Mutations in a nanobody designed against V-type proton ATPase subunit E

The target is V-type proton ATPase subunit E from Bacillota: MLDEKMKLEEYFKEEIQRVSDIQISGIEREIEQIRKKTIASLEQSAQTEAGMLRETELREMQSEHAIALSRLHEDTNRKLMAKRKELNEAVFDEVKQRMLAYCESEAYKTMLLDKLDKLAEHAQEHAVLHMAKKDERYLKMLCERYGHGCVGEVDTSISIGGFLLACEDSGIVIDETFDTAIEEQRSWFYTNSGLFIK

The starting nanobody, numbered sequentially along its chain, is: QVQLQESGGGSVQAGGSLTLSCAASGYTDSIKVMGWFRQAPGKENEGVAAIYLSGGITTYADSVKGRFTISRDNAKDTVYLRMNSLKPEDTAIYYCASARRRGSLFKDYDYWGQGTQVTVSS

Predicted starting complex, target first:
């Protein structure tokens, strides 16, 4: 009788302890699973953020380098074009000086007469001969040689040499000025030389 | 490489006045001659006035002499046609043109504008 009651009490105590141990172990496993899952989630989130920041910084660096290279290229091209313009202007300034020196020669007078004689083959009535101020001394001689009522004028738009022969009534202008010849060569040179290719 | 833009066209009564302008752009340093041409309905294109830019030498068609004046702006690359005492027969599309050439002021133009209408009513 008494032994059976004591055995039953021990059985209940052991059963309560066993069930409690199972519940504690179950809770401990759940806590560990939650801890592992939480740590893994935080690590993945941190890696994702770090990757996004790195990609953003790389894109910004690449953009900054591209802008800097473009600015360097533009600055280099600007300086090259300015130098090419300077050299081209120096060439045509030298040509101008040589033409001015030619205007001091006896060959200049001969050239003027030869050009005028060719124009007189198809002479215009009452033409006006235009020359630079420095060449005023030739106007009377050339107009008399041309004939047909030709009159001479000093023309301030002519700065280097040669002549311009005009007849307003017939709408004919013959421009044998050095000023025009240089500008035609300048225009050709800019178009065809490669110094000012746009 | 030269672009020409006309302006100033319109309608006017006979005896009235109009001024056309033509602005040049692009490689304008190559221009030696600028001129005005017109085409009336059913008629061929005719030269009206021209200016050789060096020295300002001008010429006019006989039909417009004494009524029309071509001039240029010293600020550059613009020419004007002042038309006075307008007649119904002056009704036409007026074209600006430019050239690099020497010789006749009414021939061999390289570049042309789009035209501007001038209408003279009686």
């Amino acid at each position: 009788m008494l032994d059976e009651k004591m055995k039953l009490e021990e059985y209940f105590k052991e059963e309560i302890q066993r069930v409690s141990d199972i519940q504690i172990s179950g809770i401990e496993r759940e806590i560990e699973q939650i801890r592992k899952k939480t740590i893994a989630s935080l690590e993945q989130s941190a890696q994702t953020e770090a990757g996004m920041l790195r990609e953003t910084e790389l894109r910004e660096m690449q953009s900054e380098h591209a802008i800097a290279l473009s600015r360097l290229h533009e600055d280099t091209n600007r300086k090259l074009m300015a130098k090419r313009k300077e050299l081209n202007e120096a060439v045509f300034d030298e040509v101008k000086q040589r033409m001015l020196a030619y205007c001091e020669s006896e060959a200049y007078k001969t050239m003027l007469l030869d050009k005028l004689d060719k124009l007189a083959e198809h002479a215009q009535e009452h033409a006006v001969l235009h020359m630079a101020k420095k060449d005023e001394r030739y106007l009377k001689m050339l107009c008399e040689r041309y004939g047909h009522g030709c009159v001479g004028e000093v023309d301030t738009s002519i700065s280097i040499g040669g002549f311009l022969l005009a007849c307003e009534d017939s709408g004919i202008v013959i421009d044998e000025t050095f000023d025009t010849a240089i500008e035609e060569q300048r225009s050709w040179f800019y178009t065809n030389s490669g110094l000012f290719i746009k | 490489q030269v672009q020409l833009q006309e302006s100033g066209g319109g309608s006017v009564q006979a005896g009235g006045s109009l001024t056309l302008s033509c602005a040049a752009s692009g490689y304008t340093d190559s221009i030696k001659v600028m001129g005005w041409f017109r085409q009336a309905p059913g008629k061929e294109n005719e030269g009206v006035a021209a200016i050789y830019l060096s020295g300002g030498i001008t010429t006019y068609a006989d039909s417009v002499k004494g009524r029309f004046t071509i001039s240029r702006d010293n600020a550059k690359d613009t020419v004007y046609l002042r038309m006075n005492s307008l007649k119904p027969e002056d009704t036409a599309i007026y074209y600006c043109a430019s050239a690099r050439r020497r010789g006749s002021l009414f021939k061999d133009y390289d570049y042309w504008g789009q035209g501007t209408q001038v209408t003279v009513s009686s």

All structures and binding outcomes here are computed predictions, and none has been tested by experiment.

Round 1. The nanobody receives Y27F in CDR1 and Y52G in CDR2. Y27 makes no stable contact, whereas Y52 lies against target L164, V173 and D175 and hydrogen bonds to D175. The double mutant is predicted to bind much more weakly. It has no reliable docking position. Removing the Y52 ring and hydroxyl is the likelier cause, although the two mutations are not separated. The starting design remains the parent sequence.

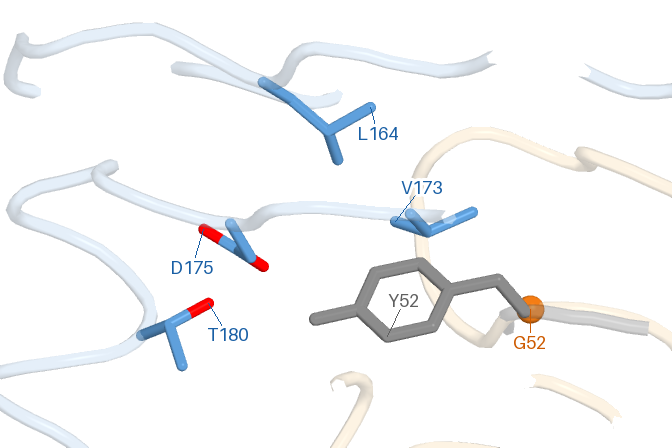
Y52G near target L164, V173 and D175, with the variant overlaid on the earlier pose, the old side chain gray, the new one orange and target residues blue. Dashes in these pictures mark polar contacts in a single prediction; the discussion ignores those that don't recur across predictions.

Round 2. G55Y in CDR2 is paired with R100H in CDR3. The G55 backbone hydrogen bonds to target S157, and R100 has no lasting contact. Together the mutations are predicted to boost binding greatly. Y55 covers target S157, I158, L164 and T177 and hydrogen bonds to T177, while H100 stays out of the interface. Nanobody K32 also gains a salt bridge to target E184. A tyrosine plausibly suits this patch by offering a ring to the aliphatic residues and a hydroxyl to the threonine. Both mutations enter the parent sequence.

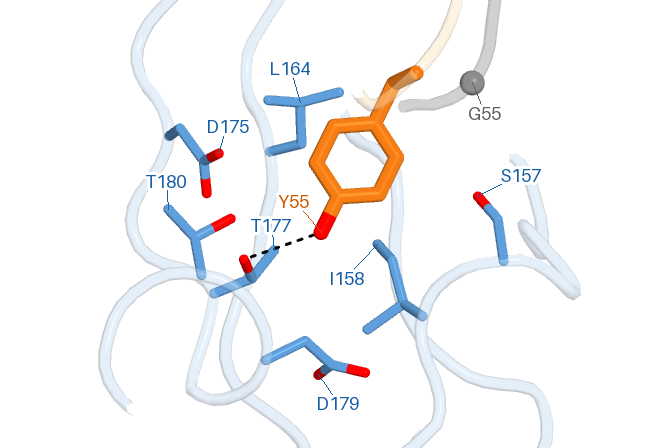
G55Y beside target S157, I158, L164 and T177.

Round 3. Y55G removes the ring resting on target S157, I158, L164 and T177, leaving H100 in place. The variant is predicted to bind far more weakly. G55 recovers its backbone hydrogen bond to S157, but the K32 salt bridge disappears. With position 55 now isolated, the tyrosine appears to account for much of the previous gain, and it stays.

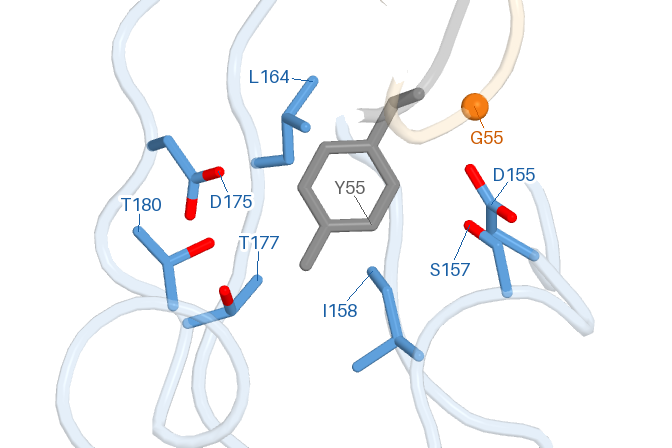
Y55G with target S157, I158, L164 and T177.

Round 4. G103M adds a side chain in CDR3, where the glycine forms a backbone-to-backbone hydrogen bond with target V173. This is predicted to diminish binding. M103 keeps that bond and touches target G171 and V173, but the nanobody shifts, losing the contacts of K32 with E184, Y52 with D175 and Y55 with S157. Fitting methionine against the target strand may cost more than the new contacts return. G103 is retained.

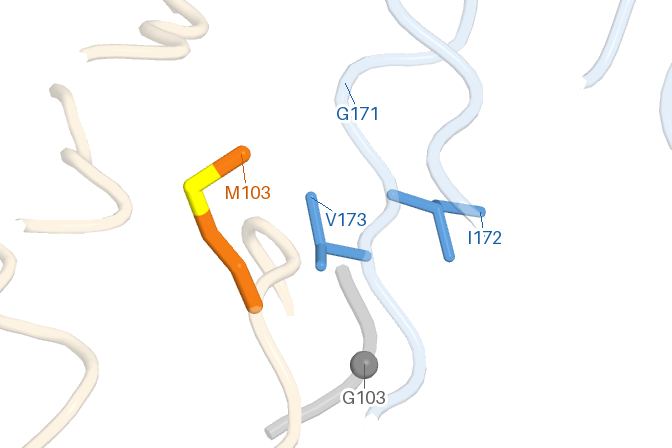
G103M alongside target G171, I172 and V173.

Round 5. T58R in CDR2 accompanies R102P in CDR3. T58 only grazes target E168, and R102 forms a salt bridge with target E184. The pair is predicted to diminish binding sharply. No dependable complex emerges. Proline removes the positive charge and could distort the backbone next to G103, but a contribution from R58 cannot be excluded. Neither mutation is kept.

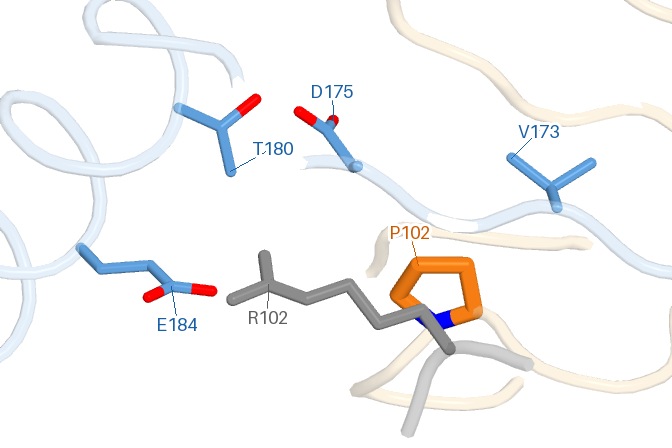
R102P near target V173, D175 and E184.

Round 6. L105P alters a CDR3 leucine that rests on target G171 and V173 and hydrogen bonds to G171 through the backbone. The proline variant is predicted to bind much more weakly, and its placement on the target is uncertain. Proline lacks an amide hydrogen and restricts the backbone, so it may disrupt pairing with the target strand as well as removing the leucine's contacts. L105 stays.

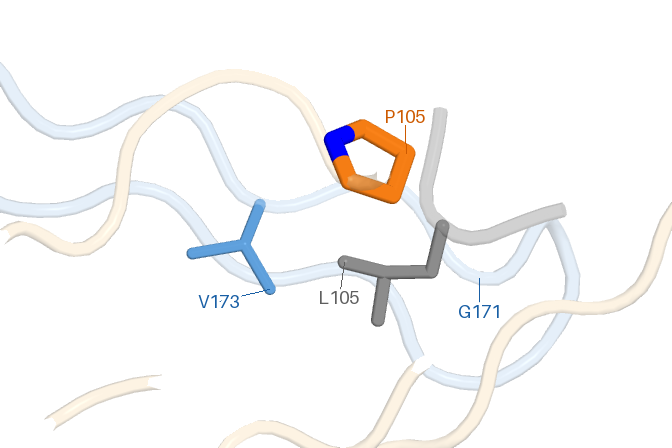
L105P next to target G171 and V173.

Round 7. L105R replaces the same leucine, which sits on target G171 and V173, with a long, charged residue. A large drop in binding is predicted, again without a well-defined pose. Arginine can still make ordinary backbone hydrogen bonds, so rounds 6 and 7 together suggest that the hydrophobic leucine side chain itself matters. The parent sequence is unchanged.

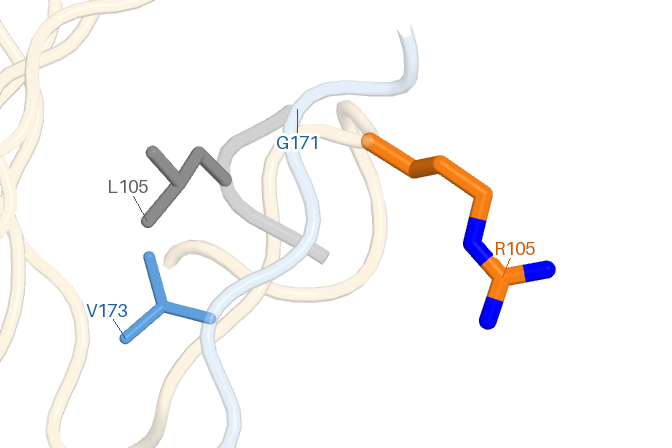
L105R by target G171 and V173, with the variant superimposed on the earlier pose.

Round 8. T58V exchanges a hydroxyl for a methyl group at the CDR2 position that brushes target E168. Predicted binding is essentially unchanged. V58 makes the same marginal contact, suggesting that the hydroxyl contributes little. T58 is left in place.

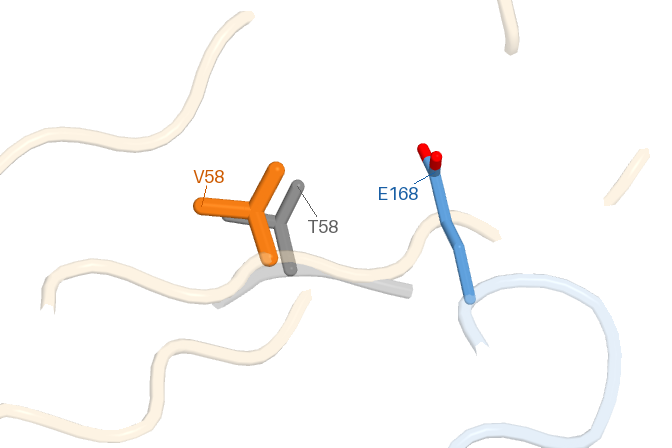
T58V near target E168.

Round 9. G103E places an acidic side chain on the residue whose backbone pairs with target V173. The nanobody is predicted to bind more tightly. E103 preserves the backbone bond without adding a contact, and the salt bridge from K32 to target E184 is lost, so the contacts do not explain the gain. Given the methionine result, simply replacing glycine is not enough. E103 joins the parent sequence.

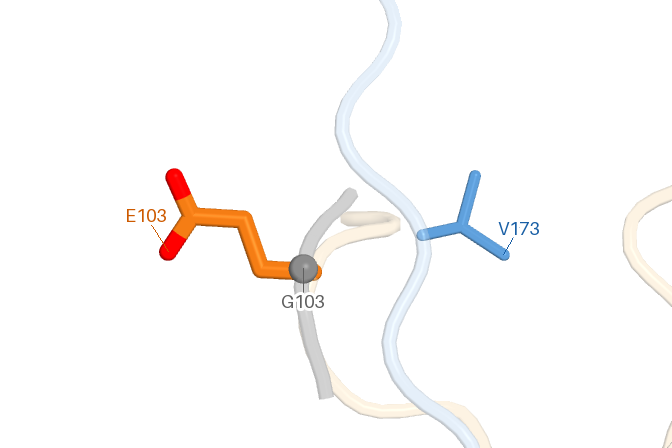
G103E opposite target V173.

Round 10. Y55G is introduced into the parent sequence carrying E103. Here Y55 contacts target S157, I158, L164 and T177 and hydrogen bonds to T177 and T180. The mutation is predicted to leave binding about the same. G55 returns to its backbone bond with S157, while nanobody K32 gains a hydrogen bond to target T180 and R101 meets target D175. These contacts may compensate, and the contrast with round 3 indicates that the tyrosine's value depends on the residue at 103. Y55 is retained.

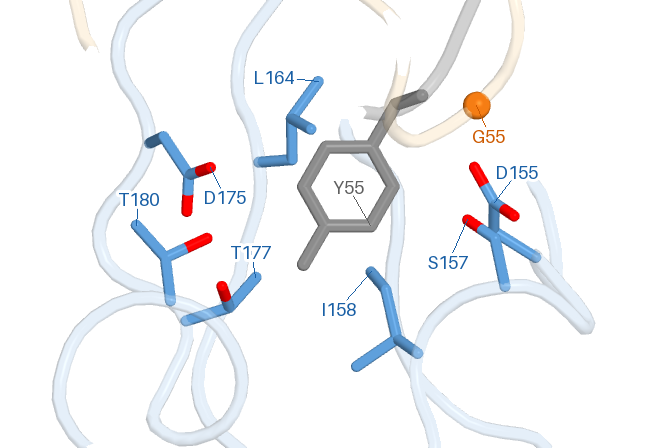
Y55G in the E103 background, with target S157, I158, L164, T177 and T180.

Round 11. S54R lengthens a CDR2 residue that has no persistent target contact. It is predicted to boost binding. R54 reaches a target helix, lying against D179 and T180 and hydrogen bonding to T180 and the D179 backbone. Nanobody R102 also gains a salt bridge to target D175. Arginine probably suits this acidic region because it combines reach, hydrogen bond donors and positive charge. R54 is carried forward.

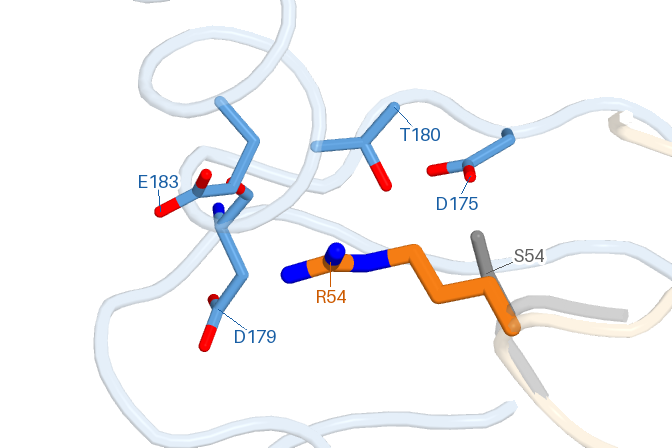
S54R with target D175, D179, T180 and E183.

Round 12. Y55I substitutes a branched aliphatic residue for the tyrosine, which now touches target S157, I158, L164, D175 and T177 and hydrogen bonds to T177 and T180. This variant is predicted to bind far more weakly. I55 contacts only target D155 and L164, and R102 loses its salt bridge to D175. Because glycine is tolerated in round 10, the lost tyrosine contacts may not be the whole explanation. Branching close to the backbone could strain the loop, or R54 could make the tyrosine more important. Y55 stays.

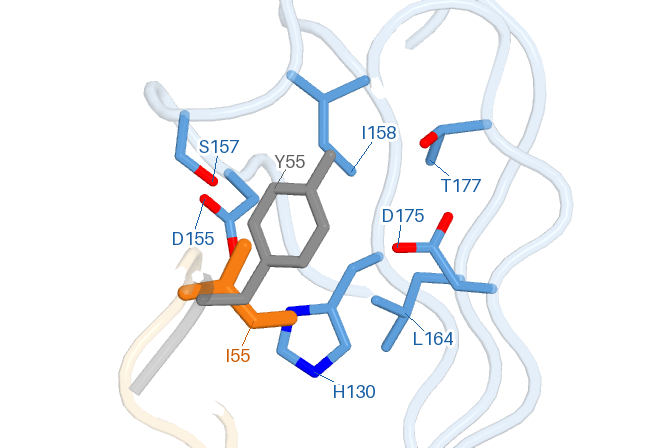
Y55I among target D155, S157, L164 and T177.

Round 13. A99G removes a methyl group near the start of CDR3, at a position without stable target contact. The change is predicted to diminish binding substantially. G99 also stays clear of the target, yet R54 loses its bond to the D179 backbone and its packing against T180, and Y55 loses contact with D175. The effect appears indirect, perhaps because alanine helps hold the binding loops in shape. A99 is kept.

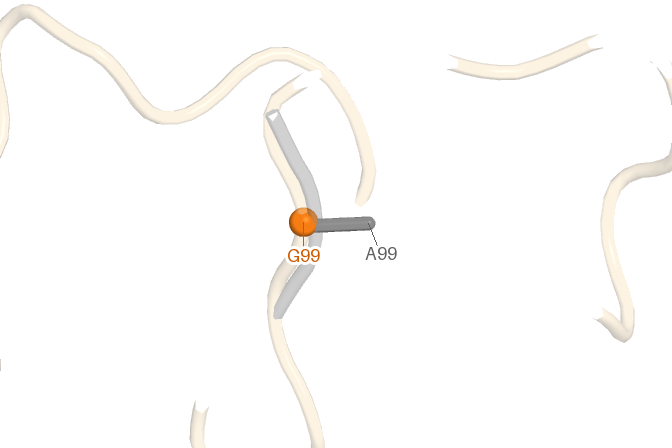
A99G, with the old nanobody overlaid on the new pose and no target residue close enough to draw.

Round 14. R102F puts an aromatic ring in place of the CDR3 arginine that forms salt bridges with target D175 and E184. With phenylalanine, the nanobody is predicted to bind much more weakly. F102 touches only target V173, and nanobody I57 loses contact with A166 and V173. A new salt bridge from K32 to E184 apparently cannot compensate. The two carboxylates seem to favor a cation at 102, which also fits round 5. R102 remains.

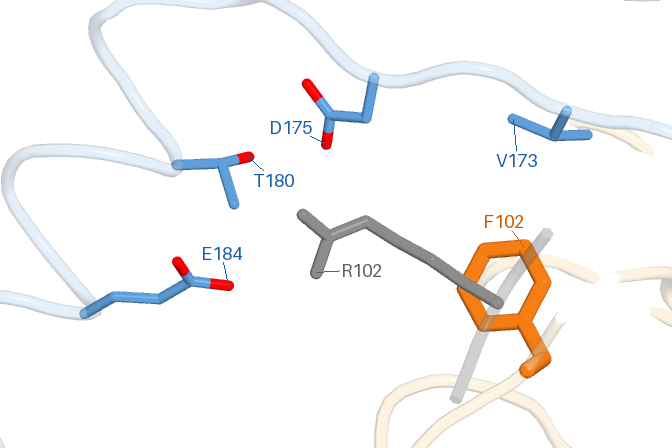
R102F with target V173, D175 and E184.

Round 15. Y52F and Y55V remove both hydroxyls from these CDR2 positions. Y52 lies on target V173 and D175 and hydrogen bonds to D175, while Y55 spans the patch around L164 and bonds to T177 and T180. The combination is predicted to diminish binding markedly. F52 touches L164, V173 and D175 without the hydrogen bond, and V55 reaches only L164. The pose moves, and R54 loses contacts with D179 and T180. Valine may behave like isoleucine in round 12, so the cost of Y52F alone is unknown. Both tyrosines stay.

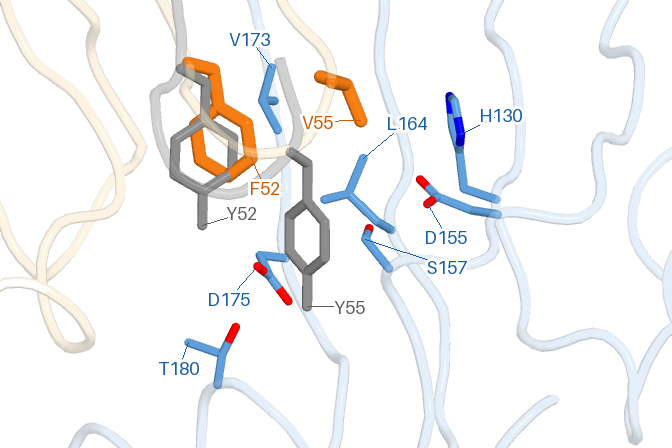
Y52F and Y55V near target S157, L164, V173 and D175.

Round 16. H100R restores the original residue at a CDR3 position with no lasting target contact. No appreciable change in binding is predicted. R100 likewise stays out of the interface, consistent with R100H contributing little in round 2. The parent sequence keeps H100.

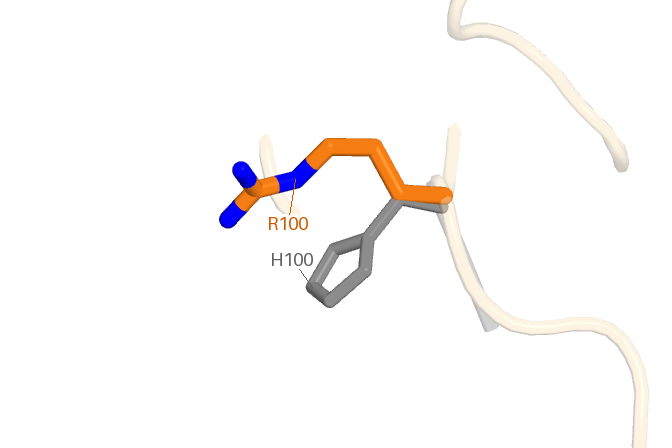
H100R, with no target residue near enough to be shown.

The best design is the one from round 11, carrying S54R, G55Y, R100H and G103E. It has a confidently modelled interface and is predicted to bind far more tightly than the starting nanobody.

Its sequence is: QVQLQESGGGSVQAGGSLTLSCAASGYTDSIKVMGWFRQAPGKENEGVAAIYLRYGITTYADSVKGRFTISRDNAKDTVYLRMNSLKPEDTAIYYCASAHRRESLFKDYDYWGQGTQVTVSS

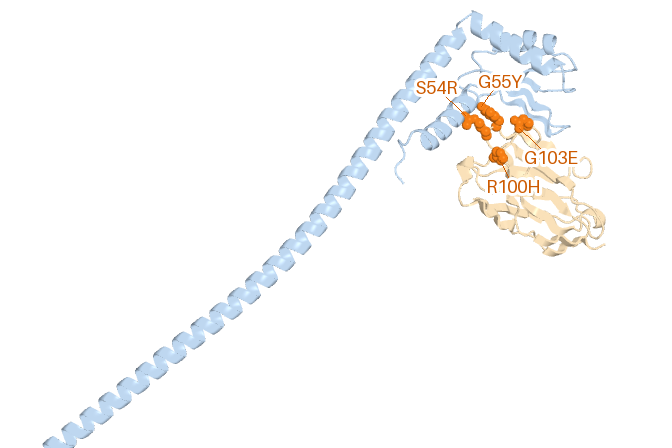
The final complex, with the target pale blue, the nanobody pale orange and side chains that differ from the start as orange spheres.

The predictions favor a binder that pairs with the target strand at G171 and V173 through the backbones of residues 105 and 103. Leucine is preferred at 105, and glutamate at 103 for reasons the contacts leave unclear. The acidic surface favors arginine at 102, bridging target D175 and E184, and at 54, reaching target D179 and T180. Tyrosine at 52 supplies a ring for V173 and a hydroxyl for D175, although it is never mutated alone. Tyrosine at 55 covers I158 and L164 and bonds to T177 and T180, with a benefit that depends on the rest of the sequence. Nanobody I57 on target L164, A166 and V173, T59 on the E168 backbone, and framework K65 opposite D169 complete the interface but are not varied.

Valine at 58 and either histidine or arginine at 100 appear tolerated. The predictions argue against proline or arginine at 105, methionine at 103, loss of the positive charge at 102, branched aliphatic residues at 55, and glycine at 99, even though that position makes no stable contact with the target.